A binder for this site on EAZ99_13495, a UPF0260 protein from Alphaproteobacteria, faces a mixed chemical problem. Acidic side chains lie among greasy ones across strands, loops and short helical stretches, and covering the greasy surface risks stripping water from charges that then need new partners.

The target sequence is: MVDHTRFWLTKPMEDMTEAEWESLCDGCGKCCTFTLENDDTGDLFRTRVACRLFDSAACGCSDYANRFATVPTCIRLTPATVPTLDFLPVSCAYRLVAAGCDLPDWHHLVSGDRETIHREGWSVRHQTISEAQLEEDGTDPEDYITRWRRPPLPPKPPRRTRAALKRPREKGI

The starting nanobody is: EVQLVESGGGVVQPGGSLRLSCVASRIRFRFFIKAWYRQTPGNQRDWLATIFHGDVTEYADSVKGRFTVSRDNAKNTVYLQMNSLRPEDTALYYCRDMARNYWGQGTLVTVSS

Predicted complex (target, then binder):
């Protein structure tokens, strides 16, 4: 059950239940897409290329429960690791909560509607190409560099409830 | 064209150490996730370790505490430091750029008395 008292503002991440933790994911799909690093500058470039398990229409993993068996390199989001993952989108709910921020109005825990993120164009729904398709076509990820639209984000909370968070440099978003 | 060349393999006694290197040809773009795998004849490649942007690392249980992945971006090199080696670590070791689906020839590690 979603807690209408906004548990993400009051409960430390490490104290969240599994259900609370999993409910934070906004379903944007961006962490399932490939990110490239420019060799000369170190700048990050997002792409439309997605993990072979990613379903572009559903905008989610087709085998979430077993994803690590199939894709052992999948990103692991835990309370301990999230503050160090500076490549996560600035809009990622885990990153926002780690920084002590509220969730944005389009987030399903605020809006009550899991479709809002897709309807407003903040997710990668219908905008990805599978890495399996690249293999079949013989094309490179560089051909699919893109800029993901940056959604409106909530203001930061008072200093005592906010952790400092390094902002990544993002290109192609 | 991107090529990944593994090196540093060899013959070592149980309890010994080796450091493997993976050098990428200079490329305009590289995937920010690199991984090490190993393979014995007739088996699938087993995932061992991943290094993400910002040097965040993950390890398979079979090697956690004994193997360490690191990188030196100035040299376009990823390392696998292998300590406390066991006979079951004998395998062909590969590195992989996770944005590109190809495998090099690997580097052979043999752990025997």
């Amino acid at each position: 059950m979603v807690d209408h008292t906004r548990f993400w503002l009051t409960k430390p991440m490490e104290d969240m239940t599994e259900a609370e933790w999993e409910s934070l994911c906004d379903g944007c799909g961006k962490c399932c897409t490939f990110t490239l690093e420019n060799d000369d500058t170190g700048d990050l470039f997002r792409t439309r290329v997605a993990c072979r398990l990613f379903d572009s229409a559903a905008c989610g993993c087709s085998d979430y429960a077993n994803r690590f068996a199939t894709v052992p390199t999948c990103i692991r989001l835990t309370p301990a690791t999230v503050p160090t993952l500076d490549f996560l989108p600035v809009s990622c709910a885990y990153r926002l909560v780690a920084a002590g921020c509220d969730l944005p109005d389009w987030h399903h825990l605020v809006s009550g509607d899991r479709e809002t993120i897709h309807r407003e164009g903040w997710s990668v729904r219908h905008q990805t190409i599978s890495e399996a398709q690249l293999e079949e076509d013989g094309t490179d990820p560089e051909d699919y560099i893109t800029r993901w639209r940056r959604p409106p984000l909530p203001p930061k909370p008072p200093r005592r409830t906010r952790a400092a968070l390094k902002r990544p440099r993002e290109k192609g978003i | 064209e991107v090529q990944l060349v593994e090196s540093g393999g060899g013959v070592v006694q149980p309890g010994g150490s080796l450091r493997l290197s993976c050098v990428a040809s200079r490329i305009r773009f590289r995937f920010f996730i690199k991984a090490w795998y190993r393979q014995t004849p007739g088996n699938q490649r087993d995932w061992l370790a991943t290094i993400f942007h910002g040097d965040v690392t993950e390890y398979a249980d079979s090697v956690k505490g004994r193997f360490t992945v690191s990188r030196d971006n100035a040299k376009n090199t990823v390392y696998l430091q292998m300590n406390s080696l066991r006979p079951e670590d004998t395998a062909l070791y590969y590195c992989r750029d996770m944005a590109r689906n190809y495998w090099g020839q690997g580097t052979l590690v043999t752990v025997s008395s």

Numbering runs sequentially along each chain, without antibody conventions. Every structure and binding effect here is computed, and none is measured. The starting nanobody, our initial working design, cannot be placed on the target with confidence.

The first mutant, R30N with F31M and F52H, ranks about level with the start. In its model, binder N30 pairs backbones with target E37 and hydrogen-bonds to target D39, while M31 rests on target F34 and H52 on target I75. These contacts bring no advantage, and the edits are dropped.

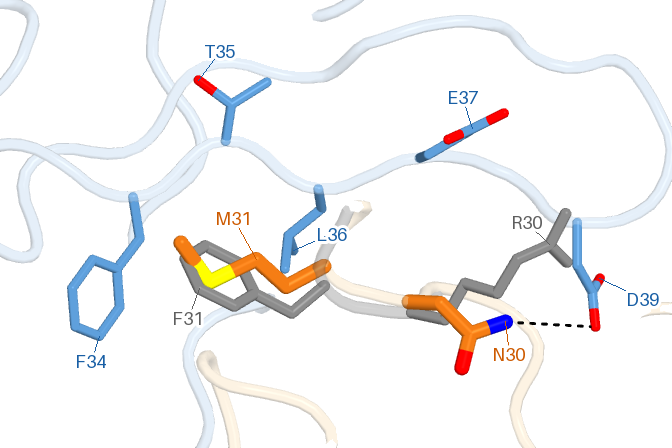
R30N and F31M near target F34, T35, L36, E37 and D39, with old side chains gray, new ones orange and target residues blue. Dashes in these pictures mark polar contacts in a single prediction; the text counts only contacts that most of the models share.

With R26Y, F31W and H53F, predicted affinity falls. The added aromatic bulk in CDR1 and CDR2 leaves the placement uncertain, so no contacts explain the drop.

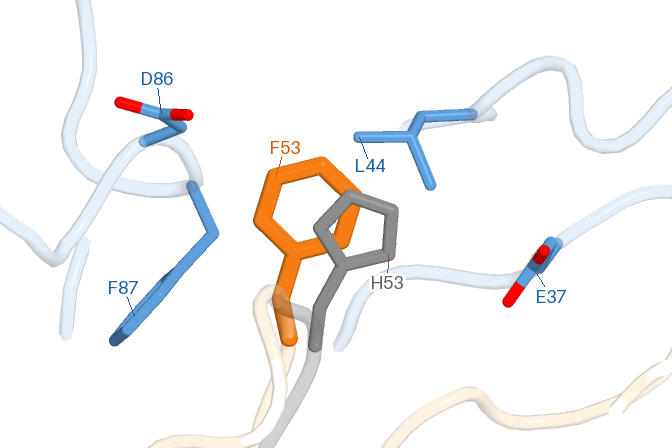
H53F with target E37, L44, D86 and F87.

F29A with R100K is disfavored by the calculation. One edit removes a CDR1 ring and the other keeps a CDR3 charge, but without a reliable complex I cannot apportion the loss.

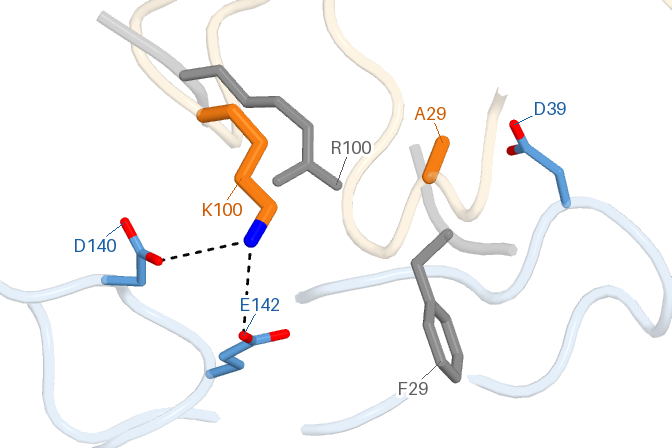
F29A and R100K near target D39, D140 and E142, with the old binder laid onto the new pose.

T50G alone ranks worse. Removing this branched side chain could loosen CDR2, though the docking is too uncertain to tell.

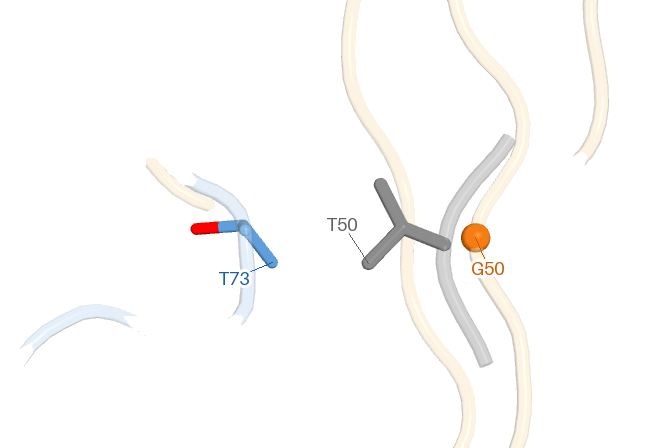
T50G beside target T73.

For F32D, R100L and N101G, predicted affinity falls. Trading a CDR1 ring for an acid and stripping polar groups from CDR3 yields no settled orientation to interpret.

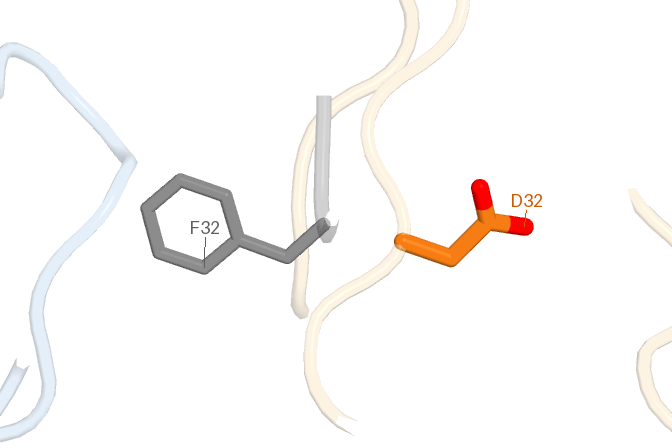
F32D, with the old binder laid onto the new pose and no target residue close enough to draw.

The calculation disfavors H53I with A99W. Both edits add hydrophobic surface, yet the nanobody still finds no definite seat, and the starting sequence stays.

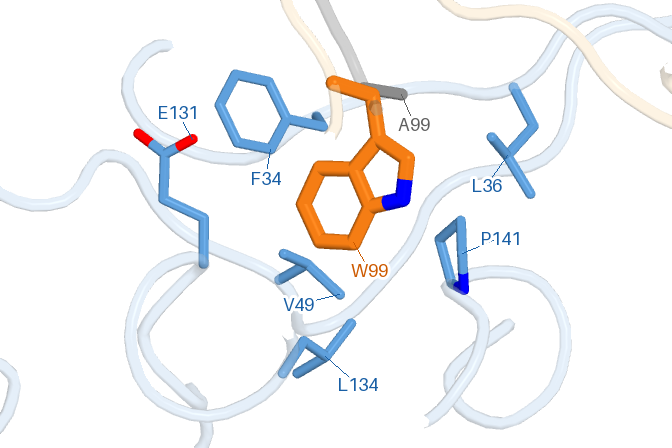
A99W among target F34, L36, V49, E131, L134 and P141.

F31N with E58Q ranks far better and becomes the working design. There is now an interface to read. Binder Q58, in CDR2, hydrogen-bonds to the backbone of target C74 and R76 and lies against I75 and R76. N31, in CDR1, only grazes target F34, T35 and L36. Unlike glutamate, glutamine can donate hydrogen bonds, and the smaller residue at 31 may let CDR1 approach the target strand. Either edit, or both, could be responsible.

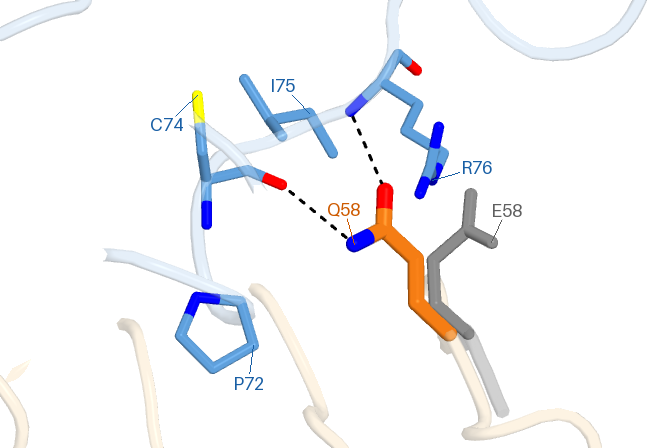
E58Q beside target P72, C74, I75 and R76.

Adding I27Y, H53Q and A99S leaves predicted affinity about unchanged. Binder H53 rests on target F87, whereas Q53 lies against both D86 and F87 and hydrogen-bonds to their backbone. Position 27 still skims target D39, and 99 still meets target F34. Binder F29 loses target N38 and binder F52 loses target F87, perhaps offsetting the new bonds. None of the edits is kept.

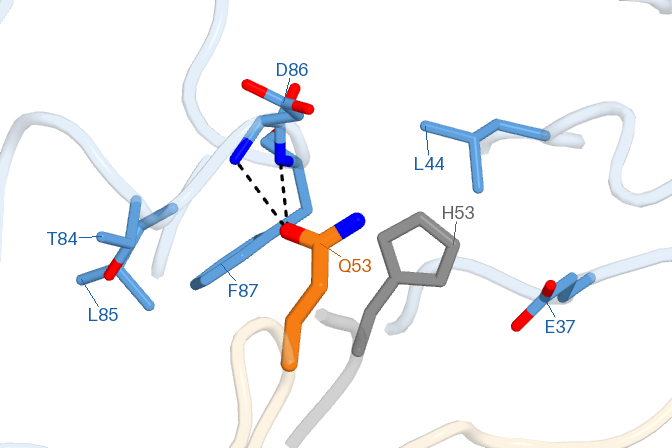
H53Q with target E37, L44, T84, L85, D86 and F87.

Predicted affinity falls sharply with F32H, A35V and V56R. Binder F32 pairs backbones with target T35 and sits against T35 and F87; H32 gives these up for a hydrogen bond to target E37. Binder V56 covers target T84 and L85, but R56 meets T81 instead, while binder position 35 only brushes target T73 either way. Binder Q58 also loses target C74 and I75. Despite new contacts with target T73 and L134, I suspect that polar replacements on greasy patches unseat both loops.

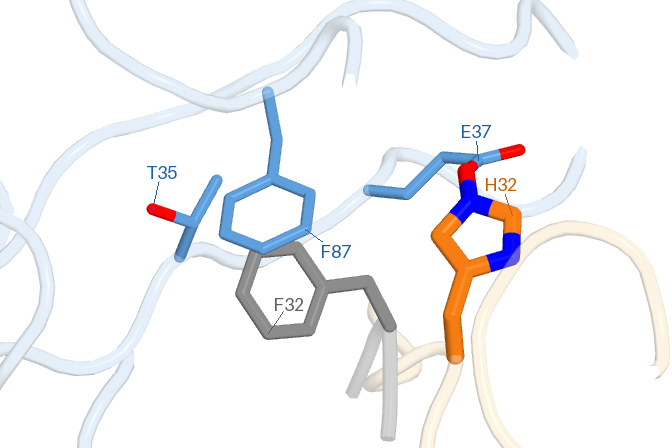
F32H with target T35, E37 and F87.

R30K, T50I and R100W together rank far worse, and the complex loses its defined arrangement. In the working design, binder R30 pairs backbones and forms a salt bridge with target E37, and also bonds to the D39 backbone. T50 touches target T73, and R100 lies on target P141 and bridges to E142. Lysine may not reproduce arginine's broad hydrogen bonding, but any of these edits could be at fault.

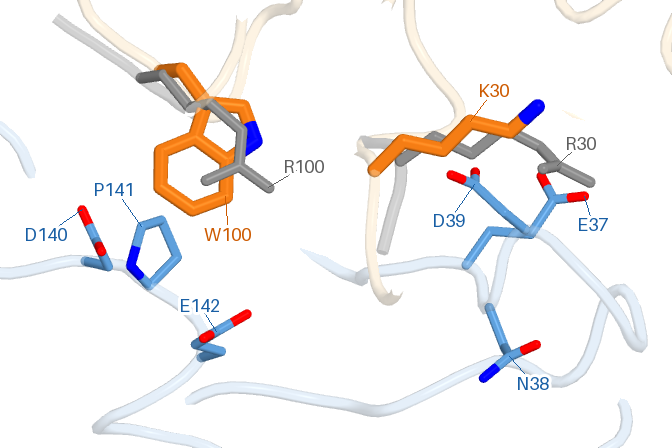
R30K and R100W near target E37, N38, D39, D140, P141 and E142.

The calculation is essentially indifferent to I27H, Q58Y and A99V. Binder H27 turns a glancing contact into hydrogen bonds with target D39 and E142, V99 adds target P141 to F34, and N101 bonds to target E135. Y58 keeps the bond to the target R76 backbone and reaches T81, but gives up C74 and I75. Gains and losses may cancel, and the working design stands.

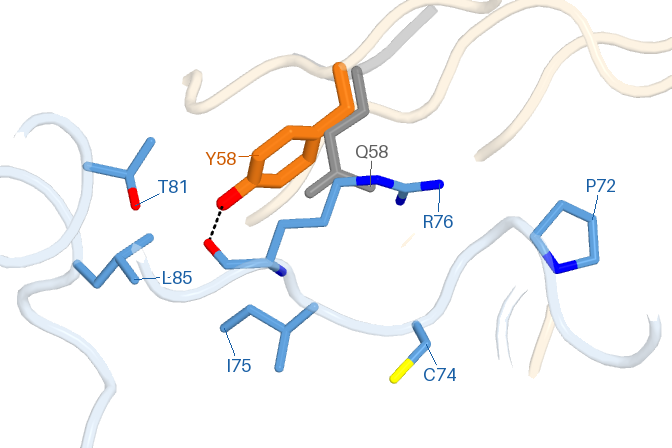
Q58Y with target P72, C74, I75, R76, T81 and L85.

I33M by itself ranks about the same and is set aside. Binder I33 has no persistent target partner, and the longer methionine just reaches target T73, apparently too lightly to matter.

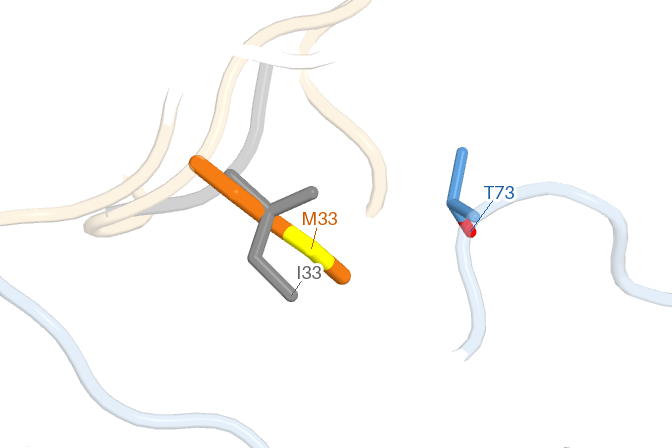
I33M beside target T73.

R30W with A99E is disfavored by the calculation. Binder W30 retains the backbone pairing with target E37 but loses arginine's salt bridge and its contacts with target D39. Position 99 shifts from target F34 to P141, bringing a carboxylate near target D140 and E142. Both edits make the binder less positive against an acidic surface, a plausible reason for the loss.

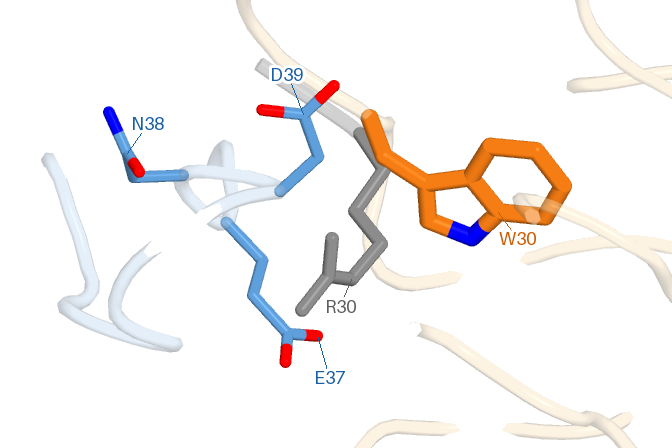
R30W with target E37, N38 and D39.

F52I makes little difference to predicted affinity and is not kept. Isoleucine contacts target I75 and F87 just as phenylalanine does, although binder Q58 slips off I75. This CDR2 position seems to need hydrophobic bulk more than a ring.

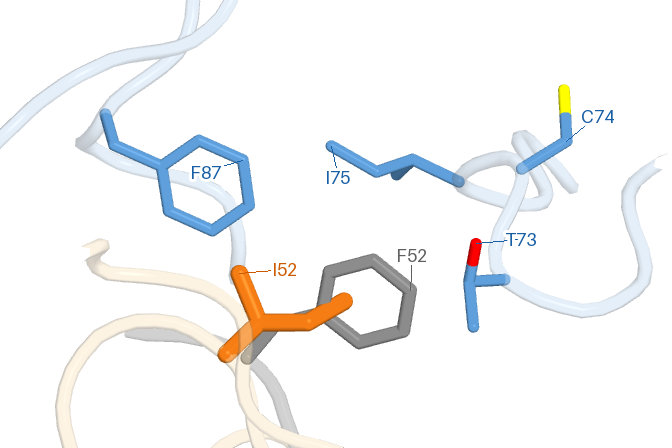
F52I with target T73, C74, I75 and F87.

With H53R, predicted affinity rises, and the edit is carried forward. Where histidine only rests on target F87, arginine forms salt bridges with target E37 and D86, hydrogen-bonds to the G42 backbone, and lies along L44, F87 and P168. Its long stem suits the greasy residues and its charged tip suits the acids, which probably explains the gain. Elsewhere, binder R26 gains bridges to target D39 and D40, F32 touches target E37, and F29 leaves target N38.

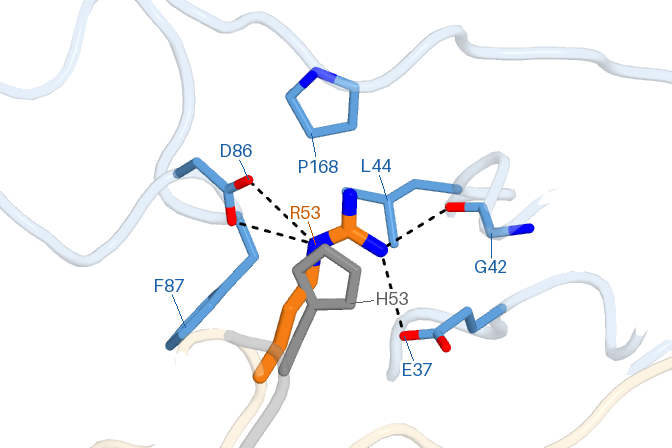
H53R among target E37, G42, L44, D86, F87 and P168.

F32V, I33M and R100Y together rank better and join the working design. Binder V32 sheds phenylalanine's contacts with target E37 and L44, keeps T35 and F87, and regains the backbone pairing with T35, fitting valine's taste for strands. M33 now settles on target T73. Y100 replaces arginine's salt bridges to target D140 and E142 with packing against D140 and a hydrogen bond to E142. Binder F29 recovers target N38, while R26 loses its bridges and R30 its bridge to target D39. I33M was neutral on the earlier background, but no edit here can be singled out.

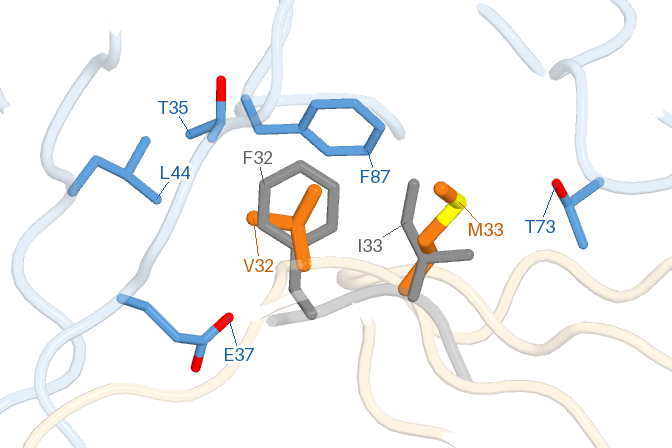
F32V and I33M with target T35, E37, L44, T73 and F87.

This is the best design of the run. Carrying F31N, F32V, I33M, H53R, E58Q and R100Y, it ranks far better than the start and has a confidently predicted interface.

Its sequence is: EVQLVESGGGVVQPGGSLRLSCVASRIRFRNVMKAWYRQTPGNQRDWLATIFRGDVTQYADSVKGRFTVSRDNAKNTVYLQMNSLRPEDTALYYCRDMAYNYWGQGTLVTVSS

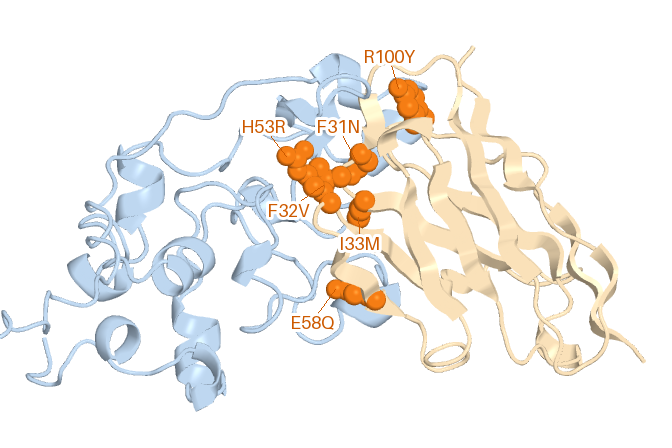
The whole final complex, with the target pale blue, the binder pale orange and side chains that differ from the start as orange spheres.

The predictions favor a CDR1 that runs along the target backbone, with binder R28, R30 and V32 pairing with target D39, E37 and T35. They favor arginine facing the acids: at binder 53, between target E37 and D86, where the evidence is cleanest, and probably at 30. Nonpolar side chains suit binder 29, against target L36, F45 and I145; 32 and 52, around target F87; and 56, on target L85. Binder 58 appears to want a neutral hydrogen-bonding group for the target R76 backbone, best supported with asparagine at 31, and tyrosine serves at 100 beside target D140 and E142. On the less certain evidence of combined edits, avoid polar or charged residues at 32 and 56, replacing R30, and an acid at 99.